# Substitutions in a minibinder against a tautomerase cis-CaaD-like protein

The target is a tautomerase cis-CaaD-like domain-containing protein from the Terrabacteria group.

Target sequence: MPLYTCITQEGTLSTEQRAFIATEITRIHTTYTGAPASFVRVIFETVAPESIFASGRPAVNAFILGIIRAGRSTEVRAQLQNDLWTMYKNVTGLTDEQLFLAVIEVPASNAMELGAILPEPGHEADWFTSHGLTNQ

Starting binder sequence: DDAEIRRAVEEEVEERGFADDPESFRELIRFMEEFFERFLRRHGLEGLPPKRISRIENIVYSILIQMYNYRKKGRRYRFRQ

Here is the predicted structure of the unmutated complex.
Amino acid sequence: MPLYTCITQEGTLSTEQRAFIATEITRIHTTYTGAPASFVRVIFETVAPESIFASGRPAVNAFILGIIRAGRSTEVRAQLQNDLWTMYKNVTGLTDEQLFLAVIEVPASNAMELGAILPEPGHEADWFTSHGLTNQ
Amino acid sequence: DDAEIRRAVEEEVEERGFADDPESFRELIRFMEEFFERFLRRHGLEGLPPKRISRIENIVYSILIQMYNYRKKGRRYRFRQ
């Protein structure tokens, strides 16, 4: 963890754009949080054009929903969200009114990687060592 | 200091433009990665902390993607703000 879910309607993103977004999410997340890149997962969910409504009307929108470990400052979260927003806006070509981004914090003790309960942010190196794991 | 970086990127793009206008997003990615590395080197920024380099990368990519999108719509990117 983290897990980022990128939701778009059919036709909004090409294969190349999705690959770029996944790489950028990984870069931005690891830069601001220090988490191992190997923990970052990105999933793309494509929905039918009629599946998204805004203000009660059919709309073209795109979303990023992120699940991240709790314990980072408001400043770190703001920097993360702002850079993700700017990147996603530029790649999708959508306006601020057509985008939504949210992050949900999860206690590290409620998440797992490599078969073990995750450490608090910043304690990944000791966690790898204490569990006999290798960061790949 | 984001404003100084934005100005420097915009000036370099205005002066040099896209050497070969990318016709696809894949070509744009290649151009942006090369541009960013040259930009860091040209301005002596390679030694900065990772967070600062990442912010510069975001600014560079934002400008270049916006220019690509404007050109695809048959419009010119305008450096007004």

Every structure and every effect on binding described here is computed, and none is measured.

1. How does the starting binder respond to R26Y in helix 2 and E57D in helix 3? Prediction: Computed binding goes down sharply, and the starting design remains the parent. Its R26 and E57 form salt bridges with target E16 and R27, respectively. Tyrosine lacks the charge and aspartate has less reach, so either could be responsible, but the variant cannot be placed reliably on the target.

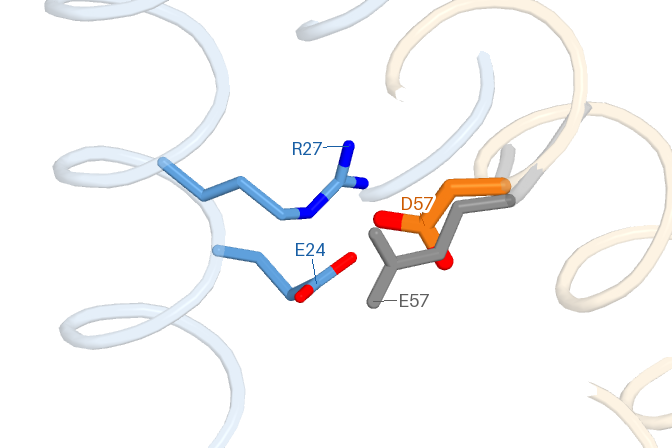
E57D laid onto the parent's pose near target E24 and R27, with the old side chain gray, the new one orange and target residues blue. Dashes in these pictures mark polar contacts in a single prediction; the text follows the consensus of the predictions, so the two can differ.

2. What follows from K51Q and S62A, both in binder helix 3? Prediction: The pair is neutral and is not kept. Glutamine retains the lysine's packing against target Y32 but not T31. Alanine gives up the serine's hydrogen bond to target N90, which therefore seems dispensable.

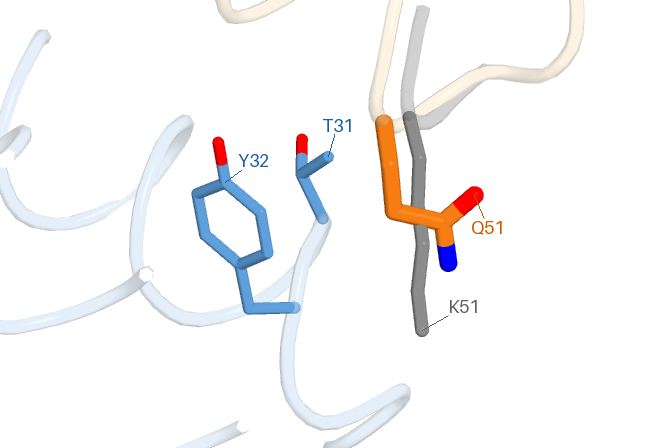
K51Q beside target T31 and Y32.

3. What does I65V do in binder helix 3? Prediction: The variant scores below the parent and is dropped. The isoleucine rests against target F20 and N90, whereas the variant's pose is uncertain. Valine, one carbon smaller, probably fills that space less well.

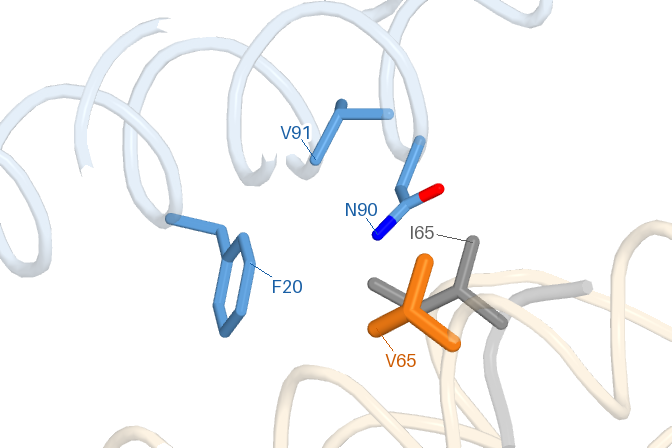
I65V near target F20, N90 and V91.

4. How does the binder fare with F25M in helix 2 and S62E in helix 3? Prediction: The calculation strongly disfavors them, and no dependable pose emerges. The parent's F25 lies against target E16, Q17, F20 and V91. Flexible methionine may replace that ring poorly, or glutamate may be too long and charged for the spot beside target N90.

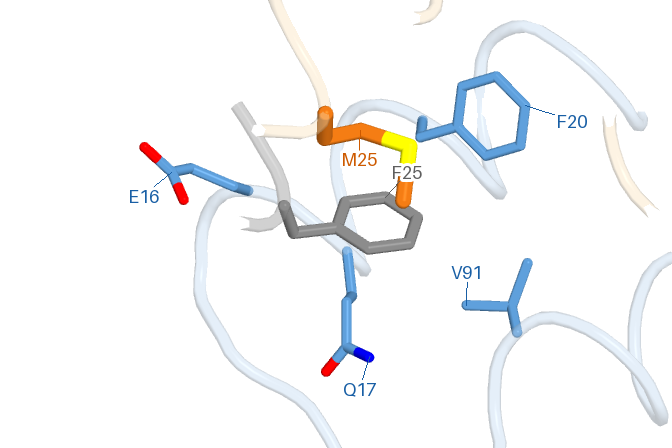
F25M among target E16, Q17, F20 and V91.

5. What happens with R55Q and S62T in binder helix 3? Prediction: The variant scores level with the parent, which stays. Arginine only grazes target Y32 and D83, and glutamine only Y32, so little seems at stake. Threonine preserves the hydrogen bond to target N90 and adds packing against T86 and N90, without an evident gain.

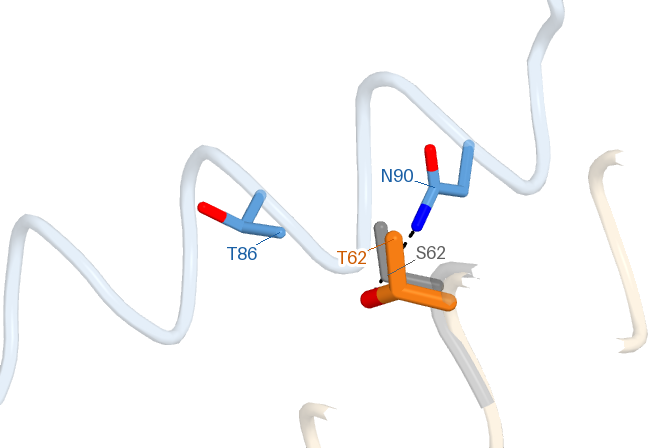
S62T beside target T86 and N90.

6. What about K51T and S62H in the same helix? Prediction: Computed binding falls, so neither is retained. Threonine loses the lysine's packing against target Y32 and merely brushes T31. Histidine still hydrogen-bonds to target N90, but binder S54 loses a backbone hydrogen bond with target R27. Either substitution might unsettle that end of the helix.

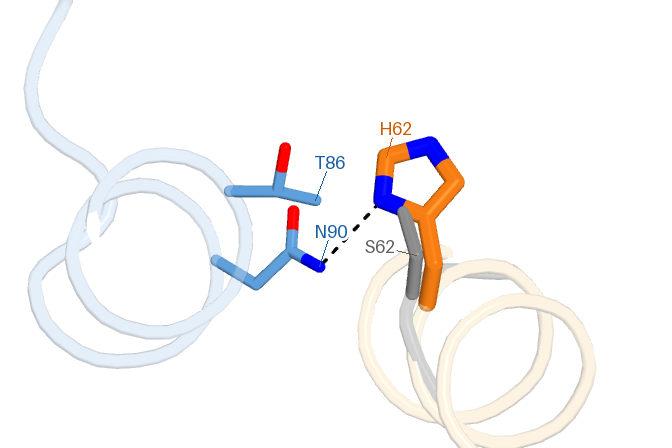
S62H beside target T86 and N90.

7. What is the effect of F25A in binder helix 2 with Y61F in helix 3? Prediction: The combination is highly deleterious, leaves the pose unresolved and is discarded. Both original rings contact target F20, and binder Y61 also meets target E24. Removing the whole F25 ring seems costlier than removing a hydroxyl, though the two effects are not separated.

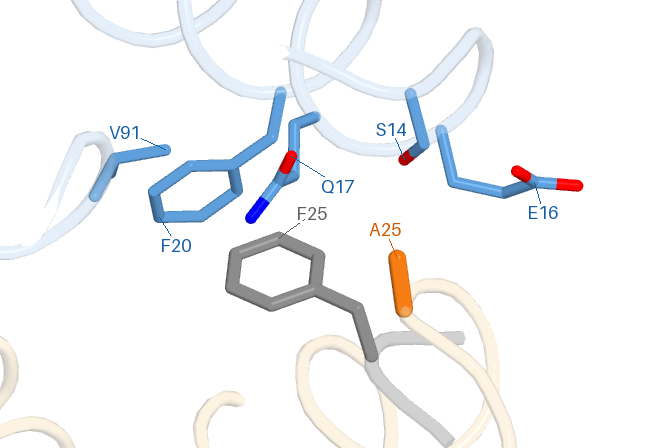
F25A laid onto the parent's pose near target E16, Q17, F20 and V91.

8. How do F35A in binder helix 2 and N58T in helix 3 perform? Prediction: The variant scores above the parent and replaces it. Asparagine simply packs against target D83, while threonine hydrogen-bonds to target R27 and D83 and packs against D83 and T86. Binder R55 gains a hydrogen bond to target T86, although a few contacts elsewhere lapse. Position 35 has no lasting target contact either way, making N58T the likelier, but unproven, cause.

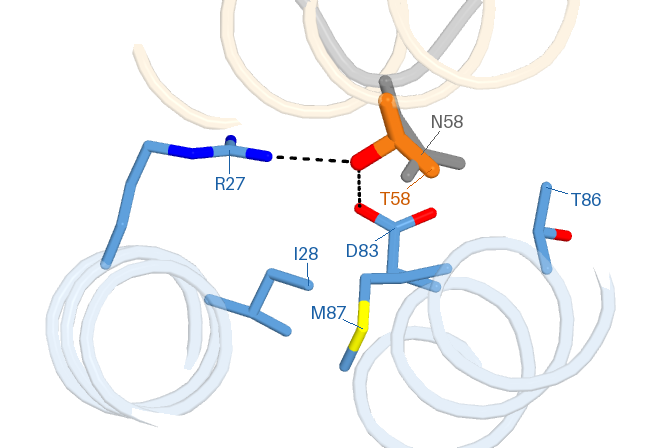
N58T among target R27, I28, D83, T86 and M87.

9. What do S54D and S62D do in helix 3 of this parent? Prediction: Computed binding drops steeply, with no trustworthy pose, and the parent stands. Binder S54 hydrogen-bonds to target R27 and packs against T31, while binder S62 now just rests on target N90. Although aspartate could pair with arginine, partly burying new charges may cost too much.

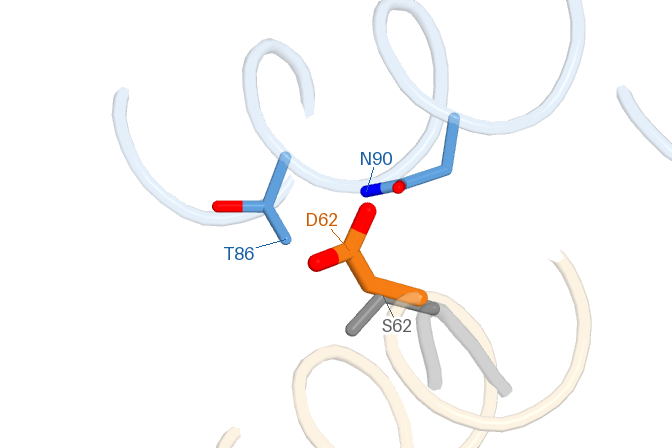
S62D laid onto the parent's pose near target T86 and N90.

10. What results from F31K in binder helix 2 with S62A in helix 3? Prediction: The variant scores far below the parent, lacks a reliable pose and is set aside. Alanine changes little in size beside target N90 and was tolerated in variant 2. Binder F31 makes no persistent target contact, so lysine may instead disturb the binder's own fold.

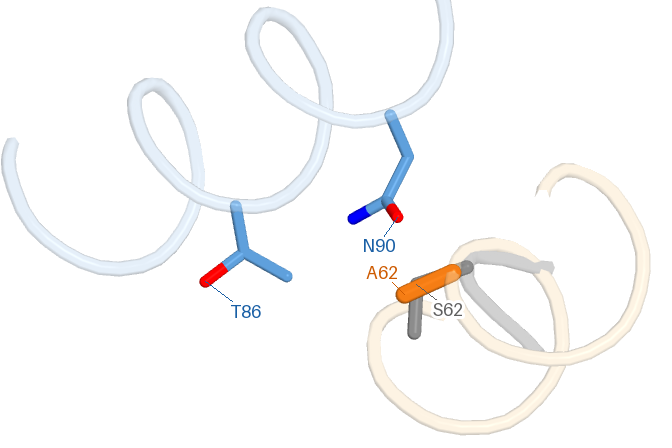
S62A laid onto the parent's pose near target T86 and N90.

11. How does binder helix 3 respond to T58S and S62K? Prediction: The calculation disfavors the pair, and the parent is unchanged. Serine keeps the threonine's hydrogen bond to target R27 but loses its contacts with D83 and T86. Lysine at 62 packs against target T86 instead of N90, and the hydrogen bonds from binder R55 and Q66 to those respective residues vanish. Both the missing methyl and the longer side chain could contribute.

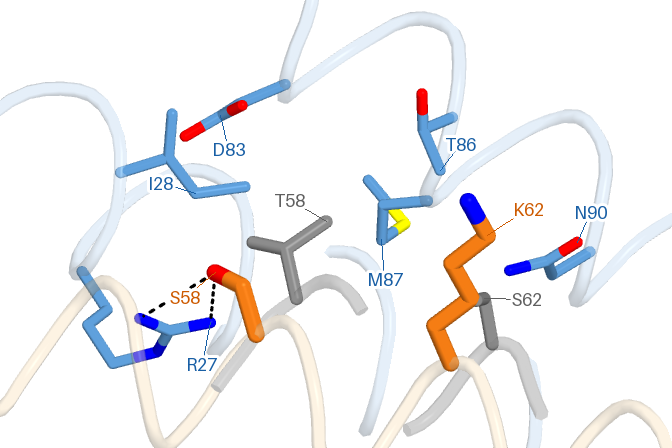
T58S and S62K near target R27, D83, T86 and N90.

12. What does S62A do alone in binder helix 3? Prediction: It is beneficial, and the variant becomes the parent. Both side chains pack against target N90, so contacts do not explain the gain. Alanine may help by stabilizing the helix and removing a hydroxyl that no longer bonds to the target. This also singles out F31K as the damaging substitution in variant 10.

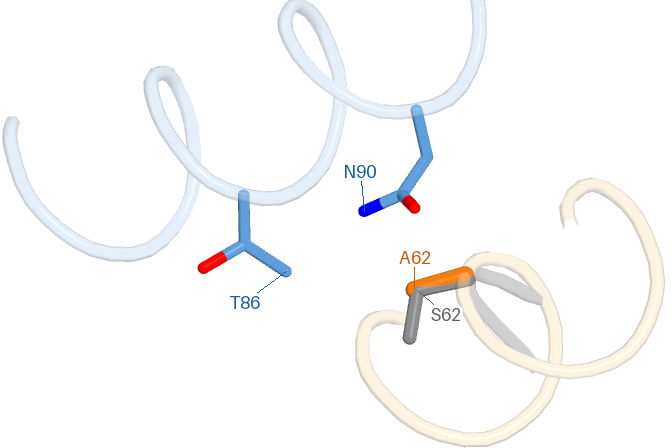
S62A beside target T86 and N90.

13. What is the effect of R80N, in a loop near the binder's C terminus? Prediction: Computed binding holds steady, and the substitution is not adopted. Neither side chain keeps in touch with the target, which probably explains the indifference.

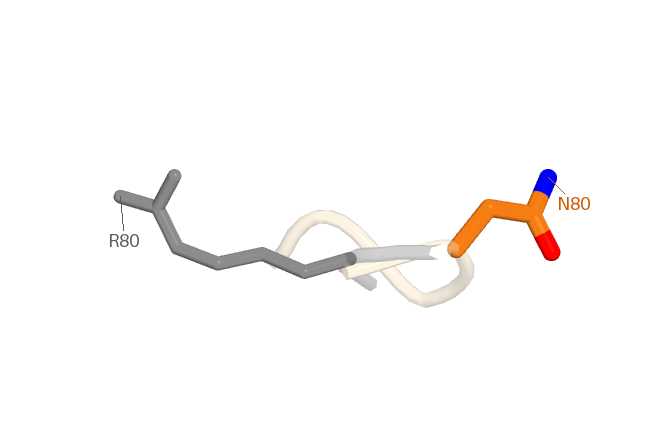
R80N, with no target residue close enough to show.

14. What comes of K51V and A62L in binder helix 3? Prediction: They are strongly deleterious and are not carried forward. Valine only skims target T31 and Y32, where lysine packs against Y32. Leucine adds packing against target T86 and a backbone hydrogen bond with N90, yet binder T58 loses target D83 and binder R55 loses its hydrogen bond to target T86. Leucine's bulk may displace these neighbors, though valine could share the blame.

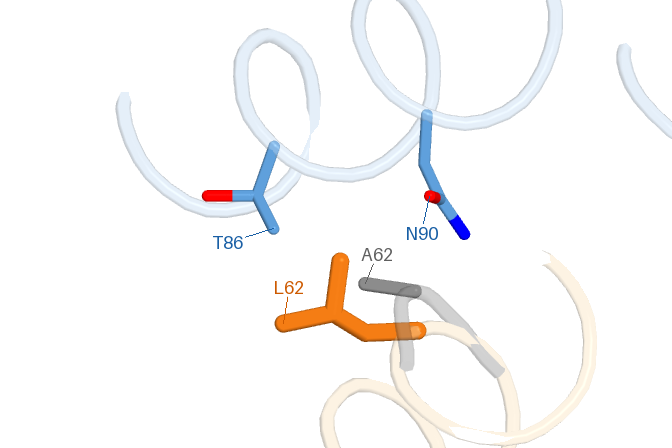
A62L beside target T86 and N90.

15. How does R26K in binder helix 2 fare alongside the loop substitution R80N? Prediction: The calculation has no preference, so the parent stays. Lysine loses the arginine's packing and salt bridge with target E16, while position 80 remains away from the target. That bridge appears expendable, so its loss alone probably does not explain variant 1.

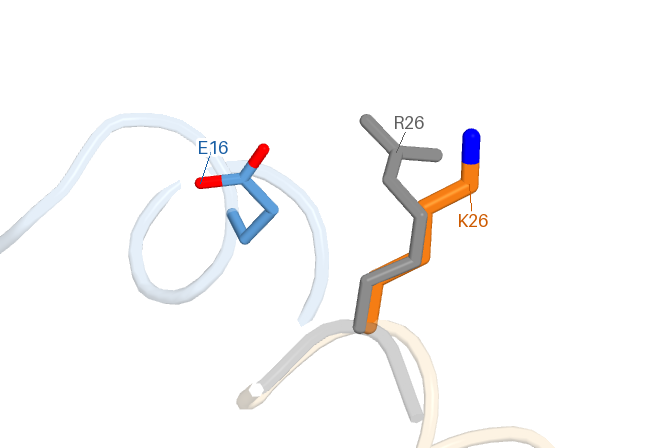
R26K beside target E16.

16. What does T58W do in binder helix 3? Prediction: Computed binding plunges, no credible pose is found, and threonine stays. Tryptophan is probably too large for the space among target R27, D83 and T86, and it lacks the hydroxyl suited to bonding with the first two.

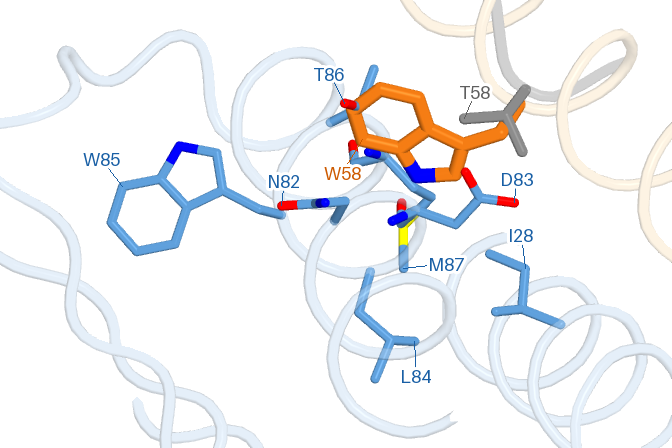
T58W laid onto the parent's pose near target I28, D83, T86 and M87.

The best design is variant 12, carrying F35A, N58T and S62A. It scores far above the starting binder, and its interface is predicted with confidence.

Final binder sequence: DDAEIRRAVEEEVEERGFADDPESFRELIRFMEEAFERFLRRHGLEGLPPKRISRIETIVYAILIQMYNYRKKGRRYRFRQ

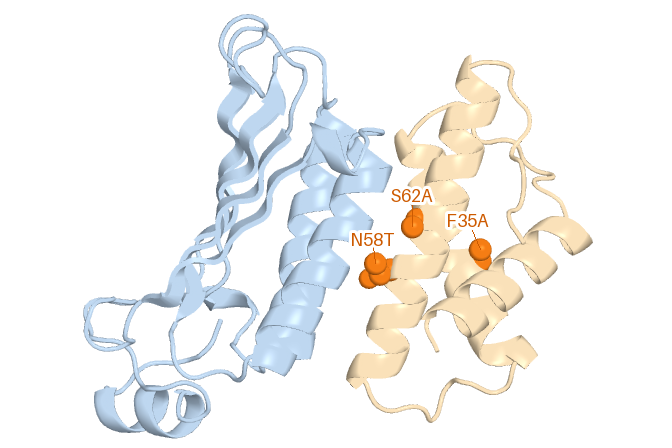
The final complex, with the target pale blue, the binder pale orange and the side chains of F35A, N58T and S62A as orange spheres.

For this target, the predictions favor a hydrophobic cluster around target F20, supplied by binder F25, I29, M32, Y61 and I65, with isoleucine preferred to valine at 65. Beside it they favor a polar network, in which binder S54, E57 and T58 engage target R27, and binder R55 and T58 engage target D83 and T86. Threonine, compact and able both to pack and to hydrogen-bond, is the best residue tried at 58. At target N90, the preferred arrangement is a small alanine at binder position 62, with hydrogen bonds coming from binder Q66 and N69.

The predictions argue against tryptophan at binder position 58 and lysine at binder position 31, even though the latter has no steady target contact. Bulky or charged residues at 62 and replacements for F25 also look best avoided, although each is seen only alongside another substitution. Binder position 80 tolerates asparagine, and position 26 tolerates lysine.